# A nanobody against the UPF0179 protein TTX_1663

An arginine stands in the middle of this site, on a strand where it sits between a histidine and a phenylalanine and offers both a positive charge and a long surface to lean on. It belongs to our target, the UPF0179 protein TTX_1663 from Thermoproteus.

The target sequence: MGRVVITMVSKEQAELGHRFKVLKIPEECTSCKLFSVCMGRLRVGRTYRVVEVRPSLGQRCKITGDEMVPVAAEEMPIRLLLPRNKALEGVVVTYEEECKGCENCPDREVLRPGEKVLVLKILGKSQCKNREFYLVEASPL

The starting nanobody, 115 residues long: QVQLQESGGGLVQPGGSLRLSCAASGSLFGNSLNGWYRQPPGKQREWVATIDTNGFTDYADSVKGRFAISRDNAKNTVYLQMNDLKPEDTAVYYCNASNFLLGSWGQGTQVTVSS

The two are predicted to dock like this:
């Protein structure tokens, strides 16, 4: 199970199992009174799955006007390239941007060098810059 | 604001195939997580498949190997190819386009798998 956070989603997204992606945090949200319970715990570039829907308190998003509903959301695993010595299922490894310049390498907004990830699943092999990489599914800590 | 329109549903025999389409209008399509969900009779809507902004796909266990999600960014359209259909695949299928600010559902298209 990945990291679970409390956030808010529109009423239409407030459904168990619904998935949404955080592309960026709008500037307007940083000054919003709801920031800490809405956007403040979400990480850019990550996909979340609603795992609990809580009662609405009638609050509305100042950008969209939509009713916002508190939910618990699980951060879904990401896919990234790791070298052979780090592609170890069940192991926490440090991402050091070994795949820089390769297709399927996460942008630094998604995963910074020095961040730790739990490797969940080896999906396949990949070649880049005459190096062998493994495409893995992993949960950033 | 994104508006979504599903098409391609219908009645099909077990073992048959259908291709669902989800046409999107609006400016958000290429920057969204696109997905298919379904609501079987008398049950809650359940996740079926997603395709992320990088083109990576993921599937519910019950459909892996039989269903394929794809996206044509030039046509603002998401597809769900459904092969080897089974009676338990009978449901209203909904497409979805989501990011944290904008979530849109289509109206749904009925898929019925029956002999």
């Amino acid at each position: 199970m990945g990291r679970v956070v409390i956030t808010m989603v529109s009423k239409e997204q407030a459904e168990l199992g619904h998935r949404f992606k955080v592309l960026k945090i709008p500037e307007e949200c940083t000054s919003c009174k709801l920031f800490s319970v809405c956007m403040g715990r979400l990480r850019v570039g990550r996909t979340y799955r609603v795992v609990e829907v809580r009662p609405s308190l009638g609050q509305r998003c100042k950008i969209t006007g939509d009713e916002m509903v508190p939910v618990a959301a699980e951060e879904m695993p990401i896919r990234l390239l790791l070298p052979r010595n780090k592609a170890l299922e069940g192991v926490v490894v440090t991402y050091e941007e070994e795949c820089k310049g390769c297709e399927n390498c996460p942008d630094r907004e998604v995963l910074r060098p020095g961040e730790k990830v739990l490797v969940l699943k080896i999906l396949g092999k990949s070649q880049c810059k005459n190096r062998e990489f493994y495409l893995v599914e992993a949960s950033p800590l | 604001q994104v508006q979504l329109q599903e098409s391609g549903g219908g009645l099909v025999q077990p073992g048959g195939s259908l291709r669902l389409s989800c046409a999107a209008s609006g400016s958000l399509f290429g920057n969204s997580l696109n997905g298919w969900y379904r609501q079987p009779p008398g049950k809650q809507r359940e996740w079926v498949a997603t395709i992320d902004t990088n083109g990576f796909t993921d599937y519910a266990d019950s459909v892996k190997g039989r269903f394929a999600i794809s996206r044509d960014n030039a046509k603002n359209t998401v597809y769900l190819q459904m092969n080897d259909l089974k009676p338990e695949d009978t449901a209203v299928y909904y497409c979805n386009a989501s990011n944290f600010l904008l979530g849109s559902w289509g109206q749904g298209t009925q898929v019925t798998v029956s002999s």

Every structure here was computed, and every effect on binding is a judgment of that modelled interface, with nothing measured. Numbering runs sequentially along each chain, with no antibody scheme.

That arginine is the target's R19. In the starting model, the binder's L33 and W47 rested against it, Y37 hydrogen-bonded to its backbone, and D58 formed a salt bridge with it. CDR3 lay alongside the same strand. Each step mutated the best binder so far, which we will call the reference.

## The loops around the target's strand

Step 1 was G103S, in CDR3, and predicted affinity was lower. The glycine had only grazed the target's E12 and Q13, while the serine settled against Q13. That added contact does not explain the decline, though the loop may have needed glycine's backbone freedom. The starting design remained the reference.

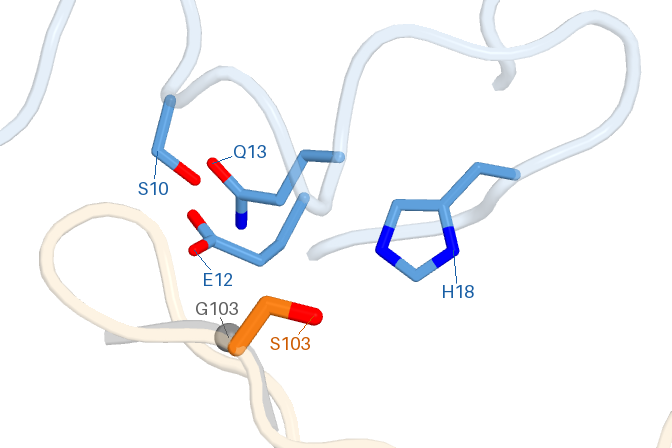
G103S near the target's E12 and Q13, with the old side chain in gray, the new one in orange and target residues in blue. Dashes in these pictures mark polar contacts in a single prediction; the discussion ignores those that don't recur across predictions.

Step 2, N31L+L33S in CDR1, was expected to give a much weaker binder and was set aside. N31 had just brushed the target's L23, whereas L33 had covered R19 and F20. The variant could not be placed reliably on the target. Taking a leucine away from an aromatic ring was a plausible cost, but the two mutations were not separated.

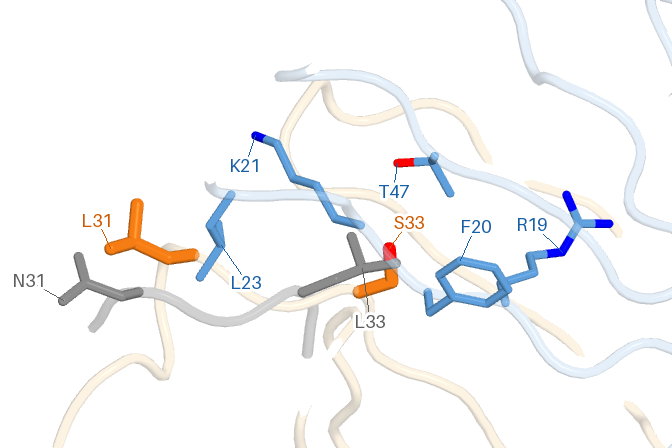
N31L+L33S beside the target's R19, F20, K21 and L23.

With D58G+G103L in step 3, predicted affinity fell sharply, and the reference stayed put. In CDR2, glycine removed the carboxylate that had paired with the target's R19. In CDR3, leucine brought bulk to the spot beside E12 and Q13. Either could have done the harm, and no dependable model of the complex emerged to tell us which.

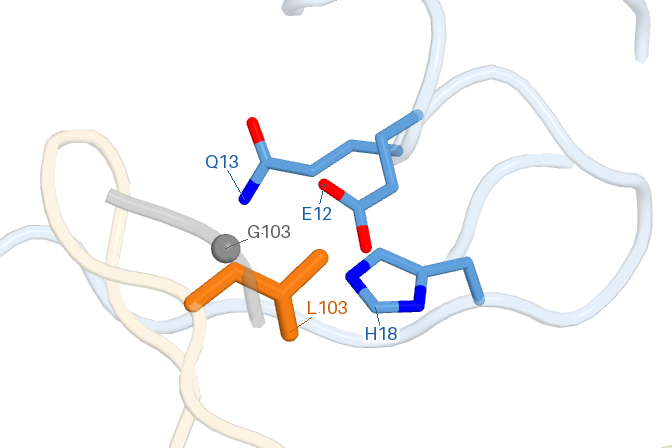
G103L with the target's E12, Q13 and H18.

## CDR2 and the tip of CDR3

Step 4, F56L+F100S, was predicted to bind more tightly and became the reference. In CDR2, F56 had touched the target's R79, N104 and L135, and leucine kept only R79. In CDR3, F100 had lain against the target's F20 and M39. Serine gave up F20 but kept M39 and the backbone pairing with K21, while adding contact with V22 and a hydrogen bond to the L23 backbone.

Nearby, the binder's S98 gained its own backbone bond to K21 and closer contact with H18, and framework W105 reached the target's E15. A smaller residue at 100 may have let CDR3 fit more snugly along the strand, although F56L could have contributed too.

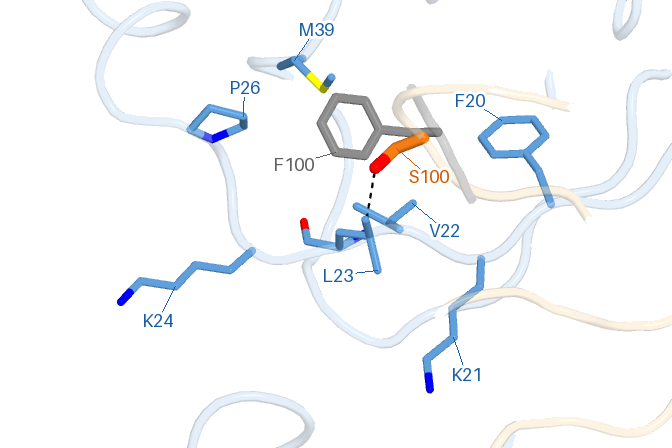
F100S among the target's F20, K21, V22, L23 and M39.

For step 5, N31D+L101N, the prediction was a much weaker binder, so neither mutation was kept. L101, in CDR3, had rested on the target's L23 and P26, a nonpolar patch that suits leucine better than an amide. N31D also put a charge near L23. The variant's position was too uncertain for us to read new contacts.

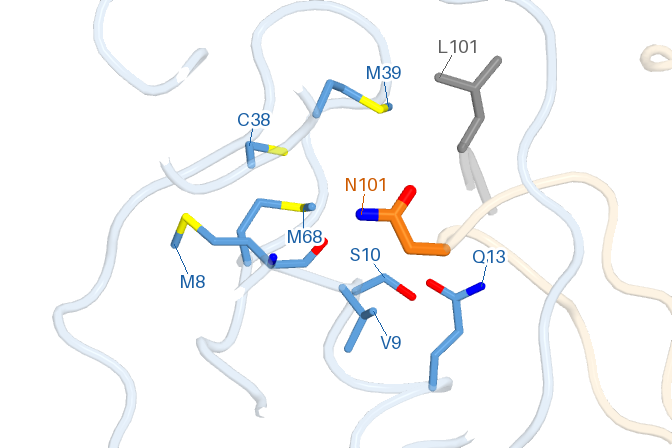
L101N, with the variant laid onto the earlier design's pose and the target's S10, Q13 and M39 drawn.

Step 6 combined L56R+L101N and was predicted to bind far more weakly, leaving the reference unchanged. Again there was no trustworthy placement. Arginine at 56 could have been repelled by the target's R79, which the leucine had touched. The mutation shared with step 5 made the loss of L101 a suspect as well, without isolating it.

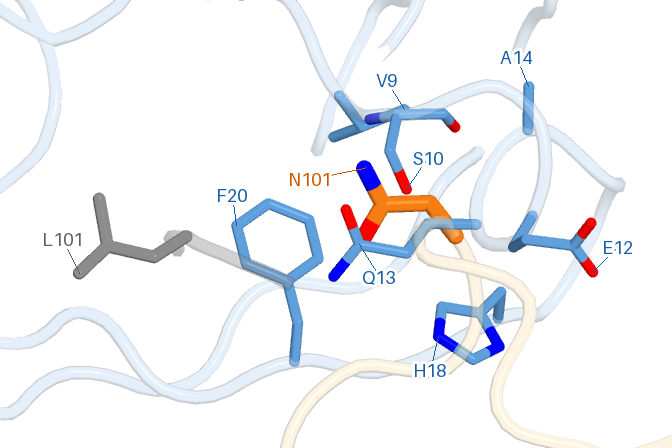
L101N, with the variant superimposed on the earlier design's pose near the target's E12, Q13, H18 and F20.

Step 7 changed a single CDR3 residue, L102G, and predicted affinity was higher. Leucine and glycine both made a backbone hydrogen bond to the target's Q13, so the contacts offer no explanation. Perhaps glycine eased the turn of the loop while shedding a side chain that did little at the interface. This design became the reference.

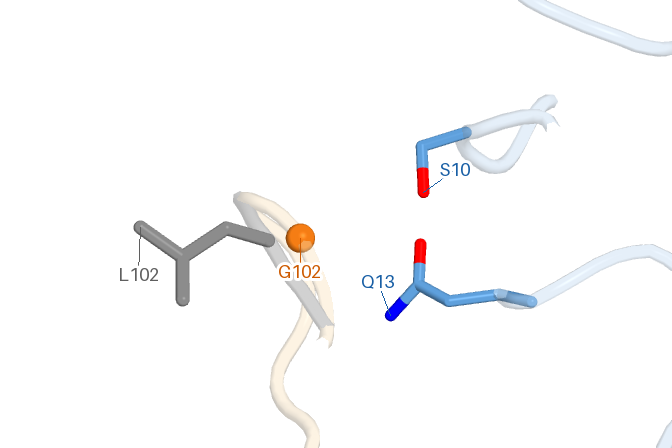
L102G next to the target's S10 and Q13.

## Along the target's H18 to L23

The variant in step 8, T53I+N96L, was expected to be a far weaker binder and was dropped. T53, in CDR2, had leaned on the target's K21 and hydrogen-bonded to it, a bond that isoleucine's side chain cannot make. N96, at the base of CDR3, had hardly reached H18. Both mutations replaced polar groups with hydrocarbon, and without a credible complex we could not divide the blame.

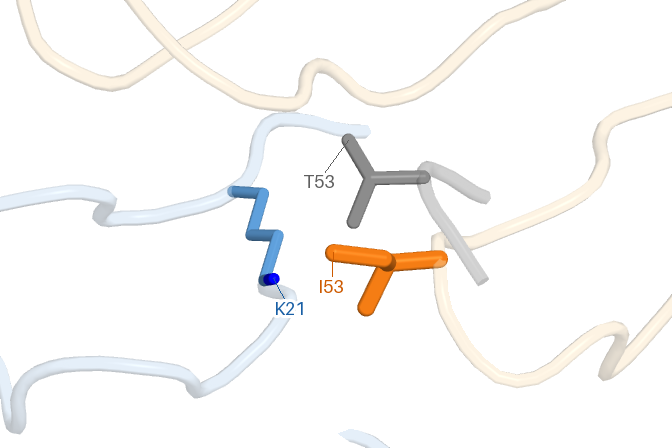
T53I beside the target's K21.

Step 9 was S100Y+G102Y, for which predicted affinity was much lower, and the reference held. Y100 spread across the target's V22, L23, K24, P26 and M39, but lost serine's bonds to the K21 and L23 backbones. Y102 kept the bond to Q13 and added contact with T64.

The binder's D52 gained a salt bridge to K21, yet S98 lost its backbone pairing with that residue and its packing on H18, and N99 came away from L23. The rings seem to have bought surface contact at the expense of CDR3's fit along the strand.

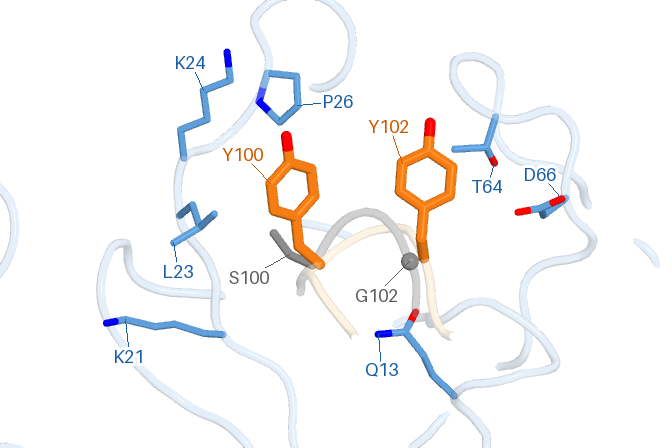
S100Y+G102Y with the target's Q13, K21, L23, P26 and T64.

In step 10, L56V+S98N was predicted to bind much more weakly and went no further. Valine touched the target's R79 just as leucine had, so the visible disturbance was in CDR3. S98 had hydrogen-bonded to Q13 and H18, nestled against H18 and F20, and paired with the K21 backbone. Asparagine kept F20 and bonded to the backbones of R19 and K21, but let go of Q13 and H18.

Its neighbors shifted too: N99 lost Q13, L101 lost L23, and S100 lost M39 while gaining a bond to the K24 backbone. The longer side chain probably displaced the loop, though it was not tested alone.

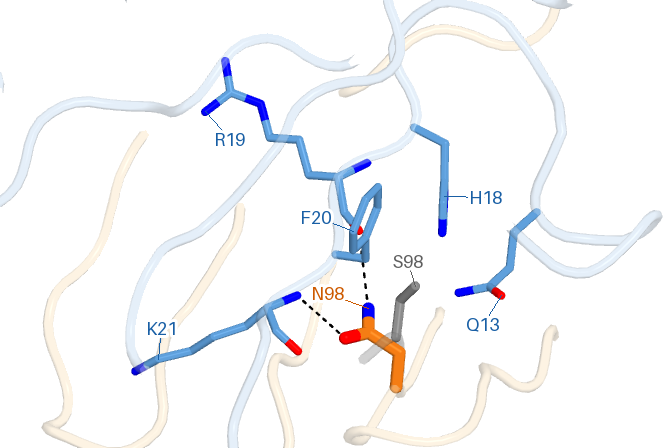
S98N against the target's Q13, H18, R19, F20 and K21.

Step 11, L33I, gave a lower predicted affinity, and leucine stayed. Isoleucine still touched the target's F20 but no longer R19. The two side chains are equally large and similarly nonpolar, so this CDR1 position appears to read shape. Leucine branches farther from the backbone, which may let it reach both target residues.

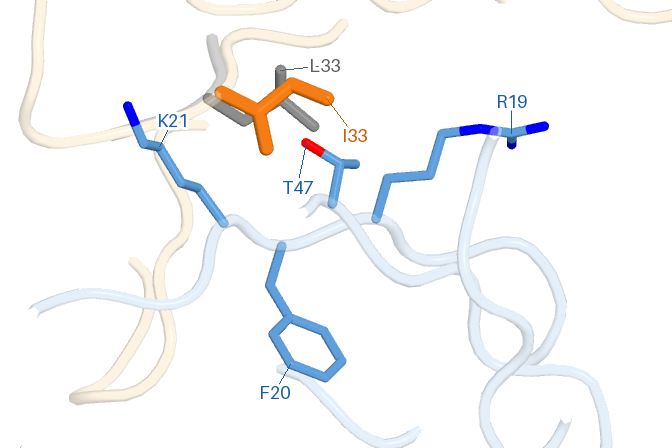
L33I by the target's R19, F20 and K21.

S98N+N99E, step 12, was expected to make a much weaker binder and was not retained. The modelling produced no convincing arrangement of the pair. The serine that had tied together the target's Q13, H18 and K21 was gone again. N99, which had bonded to Q13 through its backbone and lain against L23, became a charged residue beside that nonpolar side chain. Either change might have unsettled CDR3.

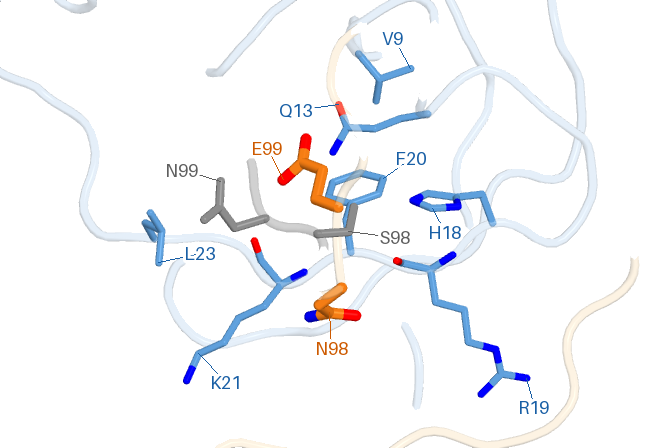
S98N+N99E, with the variant laid onto the earlier design's pose beside the target's Q13, H18, K21 and L23.

## CDR1, CDR2 and their CDR3 neighbors

Step 13 brought N31L+D58L, with a large drop in predicted affinity and no change of reference. N31 had by then been resting on the target's L23, and D58 had held its salt bridge to R19. Neither leucine found a consistent partner. As in step 3, removing that carboxylate accompanied a steep decline, which suggested that the charge pair mattered.

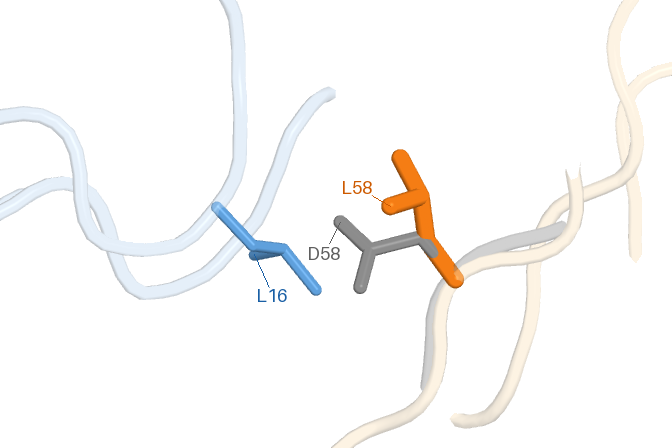
D58L, with the old binder laid onto the new pose and the target's L16 drawn.

Step 14, N31L+L56D, was expected to be a stronger binder and took over as the reference. L31 only skimmed the target's K21 and L23. D56 exchanged leucine's contact with R79 for a hydrogen bond to the target's N104, despite lying near the like-charged E103. Elsewhere in CDR2, D52 gained a salt bridge to K21 as T53 lost its hydrogen bond there.

Those new polar contacts may explain the gain, but neither mutation can claim it alone. Since leucine at 31 was tolerated here, L33S and D58L became the likelier culprits in steps 2 and 13.

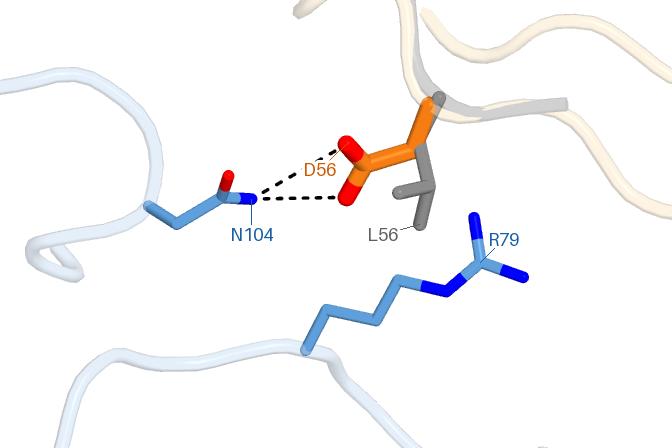
L56D near the target's R79 and N104.

Step 15, L33S+S98D, was predicted to bind far more weakly and was discarded. S33 left the target's R19 and F20 and barely reached K21 and L23. Of the serine's network at 98, aspartate retained only a hydrogen bond to H18. The binder's T53 lost K21, and N99 lost Q13 and L23. New contacts, from S100 to the K24 backbone and from L101 to I63 and T64, suggested a loop that had slid out of place.

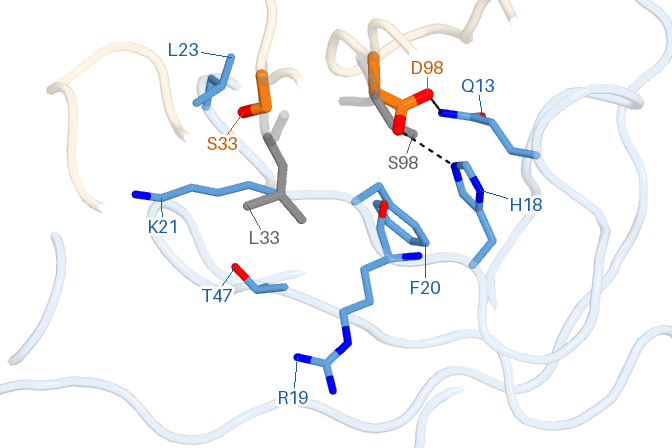
L33S+S98D along the target's H18, R19, F20, K21 and L23.

In step 16, L101D+G102Y lowered predicted affinity greatly, and the reference stood. Aspartate put a charge where leucine had covered the target's L23 and P26, and tyrosine put a ring where glycine had bonded to Q13 through its backbone. With no reliable placement to inspect, both remained plausible causes.

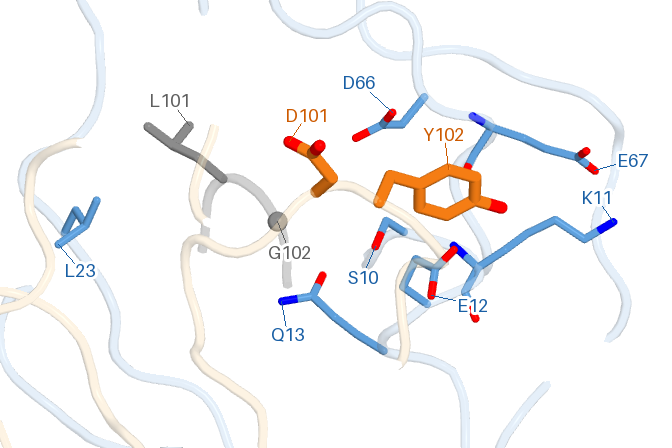
L101D+G102Y, with the variant laid onto the earlier design's pose near the target's Q13, L23 and D66.

## What this target wants from a binder

The best design came from step 14 and carried N31L+F56D+F100S+L102G relative to the start. It was predicted to bind much more tightly than the starting nanobody, with a confidently modelled interface.

Its sequence: QVQLQESGGGLVQPGGSLRLSCAASGSLFGLSLNGWYRQPPGKQREWVATIDTNGDTDYADSVKGRFAISRDNAKNTVYLQMNDLKPEDTAVYYCNASNSLGGSWGQGTQVTVSS

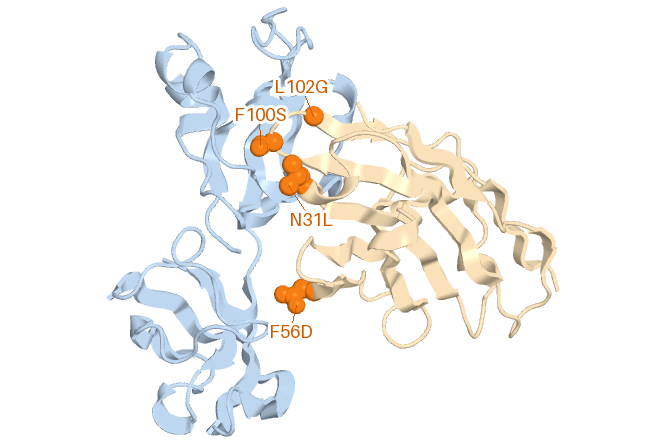
The whole final complex, with the target in pale blue, the binder in pale orange and side chains that differ from the start as orange spheres.

The predictions favored a binder that fitted closely along the target's H18 to L23. In CDR3, that meant serines at 98 and 100, both pairing with the K21 backbone, and glycines at 102 and 103 near Q13. They favored leucine at 33 over the target's R19 and F20, and leucine at 101 over L23 and P26.

In CDR2, the preferred design had D58 facing the target's R19, D52 and T53 at K21, and D56 bonding to N104. Its framework residues Y37, R45, W47 and W105 held the target's E12, E15, H18 and R19, but were never varied.

The predictions argued against larger side chains at 98, aromatic rings at 100 or 102, polar replacements at 33 or 101, and loss of the acid at 58. Most of those warnings came from paired mutations and so remain inferences. The single mutations showed how fine the modelled fit was: even isoleucine at 33 or serine at 103 lowered predicted affinity.